Interviewer: The target is a YkgJ family cysteine cluster protein from Spirochaetota: MDKQFWKSGLNFSCTRCSACCRFDPGFVFLSEHDLSRLLEWATMPKDEFIKVYCRWVPKDDGFEYLSLKEKPNYDCILWDDGCKAYTARPRQCSDFPFWNSILSSKDMWDINARYCPGMGKGEFYSAEKIEKILTRRKAEPCIKRRVD

The starting design is a 67-residue minibinder: MPFFTSENVKRFLSKKNQKVYKRMKDRYEEGIKPTKEDKKELKELKKELSKYPQLRYQYEFVKLLLK

Predicted structure:
């Protein structure tokens, strides 16, 4: 992916506003690295953590993917007046807003910045640092299994 | 949930508009601009998206594609 609007870097710092945990119910997909970090944080066996905190989400590619659960009110299951696992956040959460989809255009960045007050402020991230974040995420694929 | 990880589309939208949204999201990530025919479908998708506050990110994305 060619660098475009972010060639000179971007600013971001998390304000812990919880908007990414609460307002658009969905899924937090986990890599093996993500799961390992969460297990260490939770100090519980893998099978128990998956049973209590996770669910398998089918996609239209013949696989299902491991995601955190959400509460009935569509908050992330790990949110309770803040992310309880903030120091062990999955890459999906800790790398936000430096995702390929968000970085695809200035307009896409600005849409997300409307709801995340830390975007465009705080710490400077060089293009090189952003590229390292994207490369690391690509090297940590989401856990999946065949549906059958 | 941010933008492309939210599964609210599958929870709230008609099956037809779920397919339109997925196709347009995938094409956007590949840098492919909407055609005139795509924009007709995007206008219908935008109408359905506006019914649900839970789809506000998706609504803004479709507005971007219609510019």

Where do they meet?

Designer: The binder's N-terminus and first helix lie along a target loop running through Asp24, Pro25 and Phe27. Its fourth helix rests against a target helix bearing Asp107, Met108, Ile111, Arg114 and Tyr115. The structures and the binding outcomes drawn from them are all computed, not measured. Each variant is made from and compared with the baseline, the best design so far.

Interviewer: What does N8V do in the binder's first helix?

Designer: Predicted binding is improved, and this variant becomes the baseline. Asn8 hydrogen-bonds to the backbone of target Pro25, whereas valine packs against both Pro25 and Phe27. Binder Glu7 also reaches target Lys59. A small nonpolar side chain seems to suit the proline and phenyl rings better than an amide does.

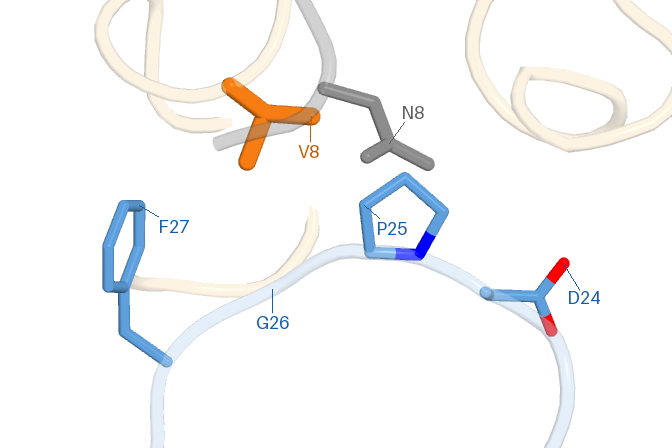
N8V near target Asp24, Pro25, Gly26 and Phe27, with the old side chain gray, the new one orange and target residues blue. In every panel, a dashed line is a polar contact in that particular model; only those that persist from model to model count as bonds in the text.

Interviewer: And V8F together with Q54V?

Designer: Predicted affinity falls sharply, so the baseline stands. Val8 lies against target Pro25 and Phe27, and binder Gln54 against target Pro25 and Tyr74. The variant has no reliable pose, so its contacts cannot explain the loss. Phenylalanine may be too bulky, but either replacement could be responsible.

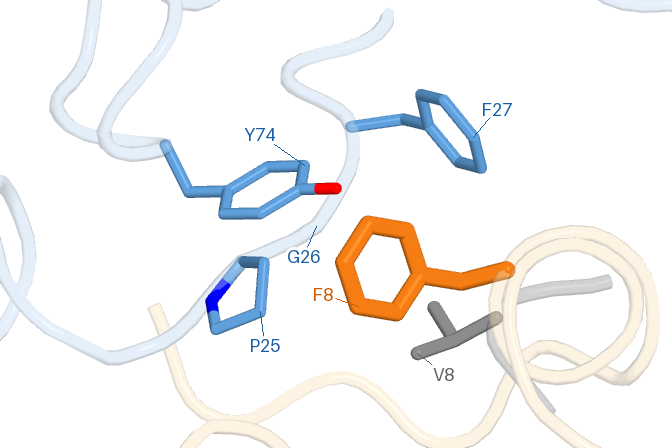
V8F beside target Pro25, Gly26, Phe27 and Tyr74.

Interviewer: What about F3N, in the N-terminal loop?

Designer: It is predicted to stabilize the complex and is carried forward. Phe3 leans on target Trp99. Asparagine instead sits against target Gly26 and hydrogen-bonds to the backbone of Phe27. Pairing a short amide with the target's main chain is apparently worth more here than the aromatic contact.

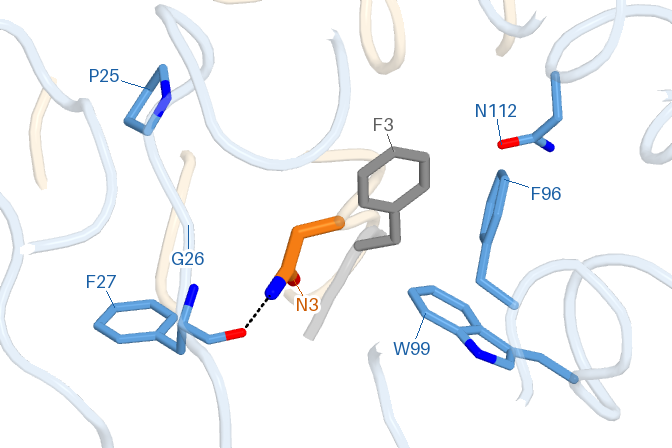
F3N with target Pro25, Gly26, Phe27 and Trp99.

Interviewer: How does M1K fare at the tip of that loop?

Designer: Predicted affinity rises, and Lys1 joins the baseline. Met1 makes backbone hydrogen bonds with target Cys20 and Asp24 and packs along Gly26 to Val28. Lysine keeps the bond to Cys20, hydrogen-bonds to the backbones of Asp24 and Tyr74, and forms a salt bridge with target Glu70. Its charged end probably anchors the terminus well enough to offset binder Pro2 leaving target Trp99.

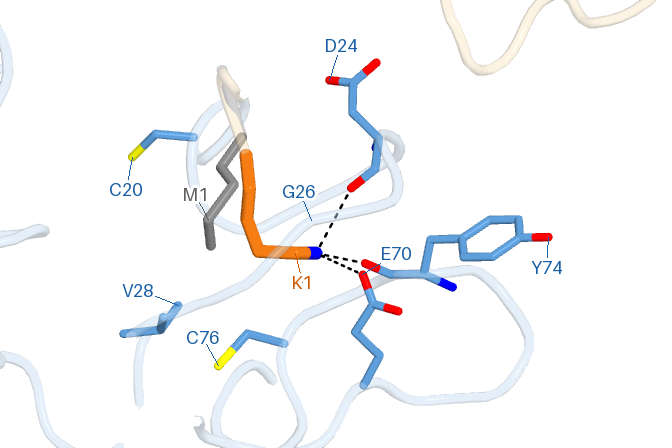
M1K among target Cys20, Asp24, Glu70 and Tyr74.

Interviewer: What happens with L64K in the fourth helix?

Designer: It is predicted to be strongly deleterious, and leucine stays. Leu64 touches target Asp107 and Ile111. Lysine forms a salt bridge with Asp107 but gives up Ile111, while binder Gln54 gains contact with target Tyr74. The ion pair seems a poor substitute for a nonpolar side chain at this spot.

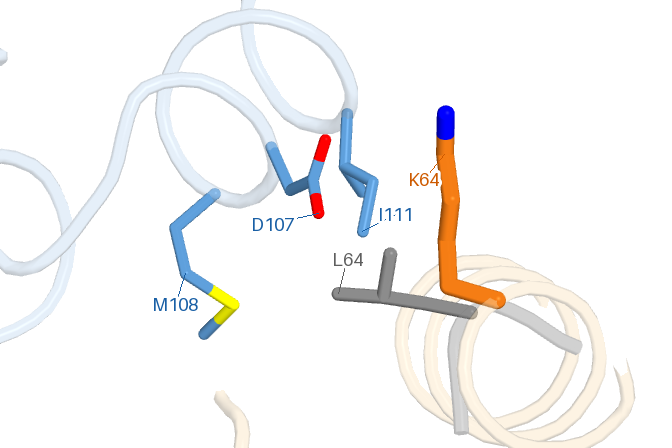
L64K facing target Asp107, Met108 and Ile111.

Interviewer: Suppose E7R is combined with F12I?

Designer: Predicted binding is greatly reduced, and neither is kept. Arg7 retains Glu7's contacts with target Phe27 and Lys59, removes a like-charge pairing with Asp60, and bonds to the backbone of Pro58. However, Ile12 only grazes target Pro25 and Tyr74, which Phe12 covers. Binder Lys10 and Arg11 also lose their salt bridges to target Asp60 and Glu70. Those losses plausibly dominate, though the replacements cannot be separated.

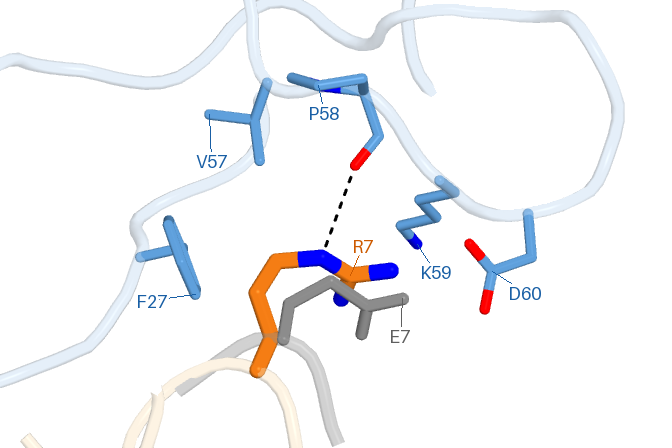
E7R near target Phe27, Pro58, Lys59 and Asp60.

Interviewer: What comes of F4L with Y28I?

Designer: Predicted binding is essentially unchanged, so the baseline remains. Binder Phe4 and Tyr28 both rest on target Met108, and the tyrosine hydrogen-bonds to Ser105. Leu4 hardly reaches Met108, Ile28 has no lasting contact, and binder Tyr57 leaves target Asn112. The N-terminus may compensate, since binder Pro2 and Asn3 gain target Trp99, and Asn3 bonds to the Phe27 backbone.

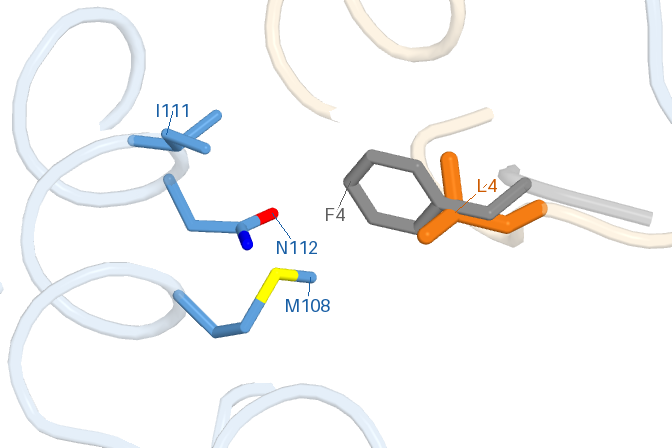
F4L beside target Met108, Ile111 and Asn112.

Interviewer: And E7L paired with L64K?

Designer: The pair is predicted to destabilize the complex severely and is dropped. Leu7 keeps target Phe27 and Lys59 without placing a negative charge near Asp60. Lys64 now touches both target Asp107 and Ile111, as leucine does, so lost contacts do not explain the result. Given the outcome of L64K alone, I suspect the cost of putting a charge beside Ile111.

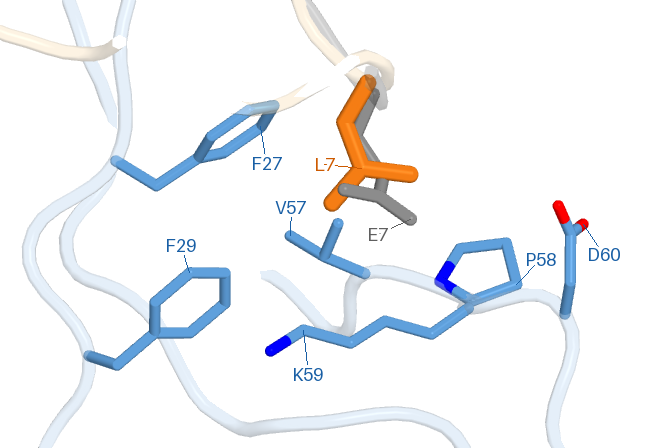
E7L with target Phe27, Phe29, Lys59 and Asp60.

Interviewer: How about F12L with R56V?

Designer: Predicted affinity falls steeply, and both are set aside. In the baseline, Phe12 covers target Pro25 and Tyr74, while binder Arg56 lies against target Tyr115 and forms a salt bridge with Asp24. Valine cannot supply that charge, but the variant's placement is too uncertain to show what is actually lost.

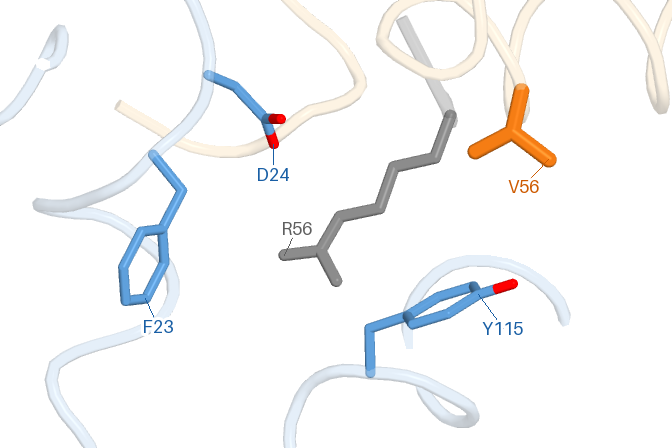
R56V near target Phe23, Asp24 and Tyr115.

Interviewer: What do K1L and R56A do together?

Designer: They are predicted to be highly deleterious, leaving the baseline in place. Leu1 only brushes target Cys20, Cys21 and Asp24, and Ala56 scarcely meets target Tyr115. The salt bridges to target Glu70 and Asp24 disappear, and binder Pro2 loses target Cys20 and Phe96. Removing both charged anchors probably outweighs a new contact between binder Tyr57 and target Ile111.

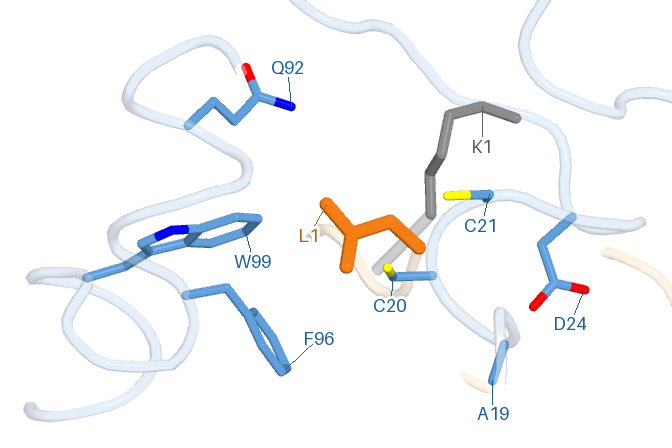
K1L among target Cys20, Cys21, Asp24 and Phe96.

Interviewer: Where does T5K with L64Y land?

Designer: Predicted binding is reduced, so neither carries forward. Thr5 just skims target Phe27, while Lys5 reaches Phe29 but sits near the target's positive Lys59. Tyr64 keeps target Asp107 and trades Ile111 for Met108. Elsewhere, binder Tyr28 gains a hydrogen bond to target Ser104, and binder Lys1 loses its bond to target Cys20. Repulsion or the altered packing could account for the drop.

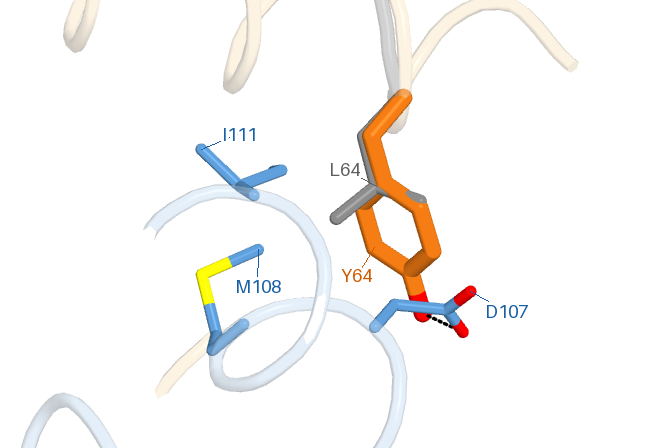
L64Y against target Asp107, Met108 and Ile111.

Interviewer: What about R56M by itself?

Designer: It is predicted to destabilize the complex, and arginine stays. Methionine preserves the contact with target Tyr115 but loses both the packing and the salt bridge with Asp24. As a lone replacement, it gives more direct evidence that engaging this aspartate matters.

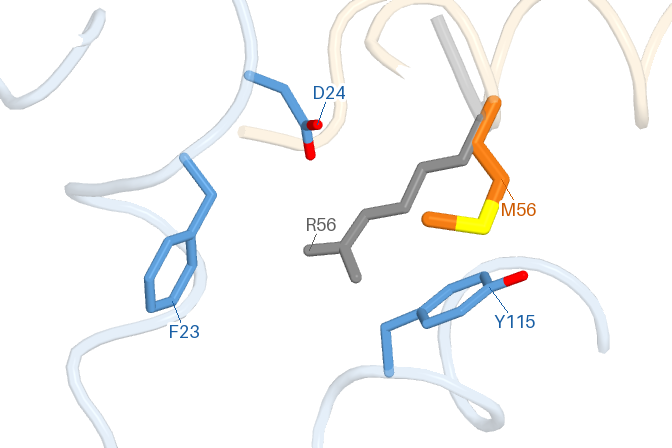
R56M beside target Phe23, Asp24 and Tyr115.

Interviewer: And F4M with K25Y?

Designer: The combination is predicted to be beneficial and becomes the baseline. Met4 rests on target Met108, as Phe4 does. In the second helix, Lys25 has no consistent contact and Tyr25 only grazes target Ser101. These contacts explain little, so the benefit may be indirect: binder Pro2 gains target Trp99, binder Asn3 packs and hydrogen-bonds with target Phe27, and binder Glu7 is no longer close to target Asp60. Neither replacement can be credited alone.

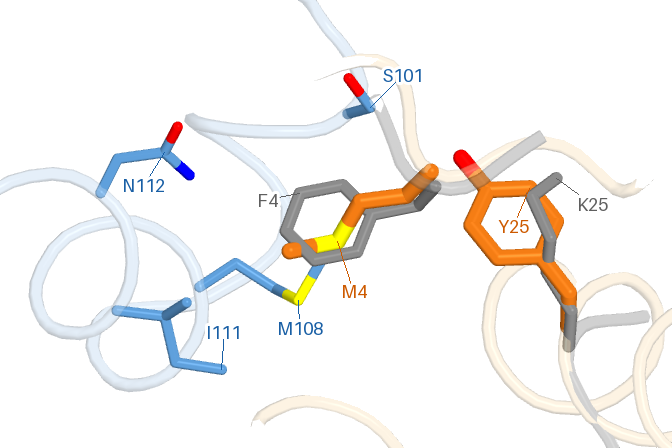
F4M and K25Y with target Ser101, Met108, Ile111 and Asn112.

Interviewer: What follows from Q54M plus E60D?

Designer: Predicted affinity rises, and both enter the baseline. Gln54 touches target Pro25, and methionine extends that packing to Tyr74. Asp60 keeps Glu60's contact with target Ile111 and its salt bridge to Arg114, adding packing and a hydrogen bond with Tyr115. The more hydrophobic loop residue, the shorter acid or both may be helping.

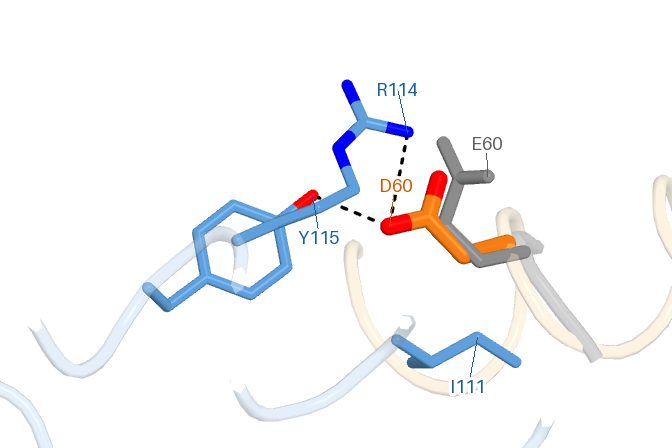
E60D facing target Ile111, Arg114 and Tyr115.

Interviewer: Back at the N-terminus, what does P2M do?

Designer: It is predicted to be neutral, so proline is retained. Pro2 sits against target Cys20, Phe96 and Trp99. Methionine keeps Trp99, reaches Phe29 and Gln92, and makes a backbone bond with Phe27. Binder Asn3 shifts its hydrogen bonding from target Phe27 to Asp24 and Pro25, while binder Lys1 loses a backbone bond to Asp24. The loop seems to exchange one arrangement for a comparable one.

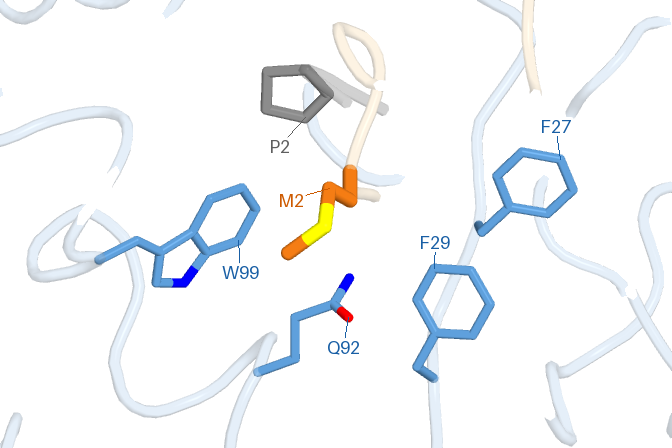
P2M, with the old binder laid onto the new pose, near target Phe27, Phe29, Gln92 and Trp99.

Interviewer: How does F12A turn out?

Designer: Predicted binding is reduced, and Phe12 stays. Its ring spans target Pro25 and Tyr74, whereas alanine holds no steady contact. Binder Lys1 also loses its backbone bond to target Cys20. A methyl group is presumably too short to cover this patch.

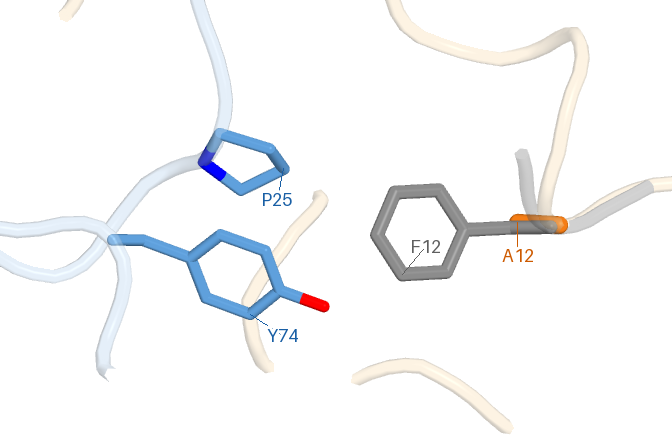
F12A beside target Pro25 and Tyr74.

Interviewer: And E7S with L64F?

Designer: Predicted affinity falls a long way, and the baseline is kept. Ser7 holds target Phe27 but loses Lys59, and Phe64 holds target Asp107 but loses Ile111. Binder Asp60 stops packing against target Tyr115, although binder Tyr28 gains a bond to target Ser104. An aromatic ring may fit less well than leucine, but the serine could also contribute.

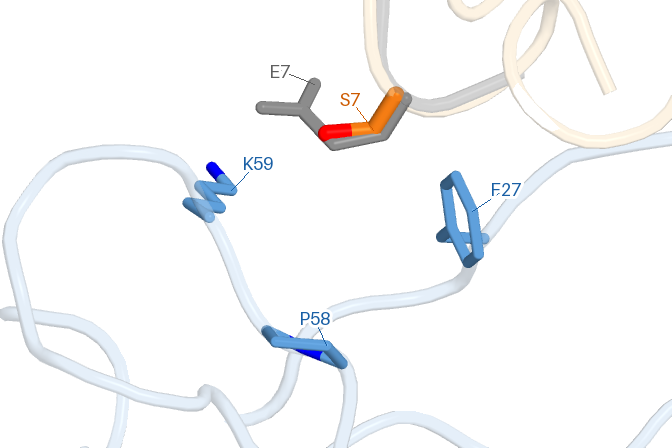
E7S near target Phe27, Pro58 and Lys59.

Interviewer: Which design ranks best overall?

Designer: The one carrying M1K, F3N, F4M, N8V, K25Y, Q54M and E60D, whose predicted binding is greatly improved over the start: KPNMTSEVVKRFLSKKNQKVYKRMYDRYEEGIKPTKEDKKELKELKKELSKYPMLRYQYDFVKLLLK

Its modelled interface is a confident one.

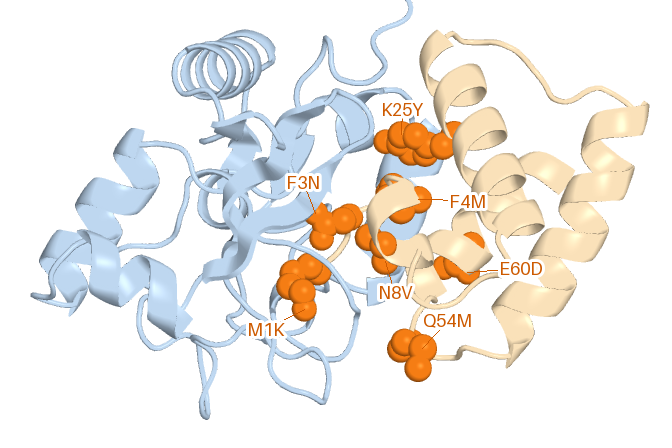
The whole final complex, with the target pale blue, the binder pale orange and side chains that differ from the start as orange spheres.

Interviewer: So what does this target want from a binder?

Designer: At the N-terminus, the predictions favor polar anchors: lysine at binder position 1 for target Glu70, and asparagine at 3 for the backbone of target Phe27. Around target Pro25, Phe27 and Tyr74, they favor nonpolar cover from valine at 8 and phenylalanine at 12. In the fourth helix, they favor arginine at 56 for target Asp24 and leucine at 64 for target Ile111. Binder Met4, Tyr25, Met54 and Asp60 are supported only as members of pairs, and position 2 accepts proline or methionine.

The predictions argue against removing the positive charge at 56, shrinking residue 12 or placing lysine at 64. Aromatic rings at 8 and 64 also look unfavorable, though they appear only alongside other replacements. Charged side chains seem to serve best where they meet a partner without displacing a well-fitted nonpolar contact such as that of binder Leu64.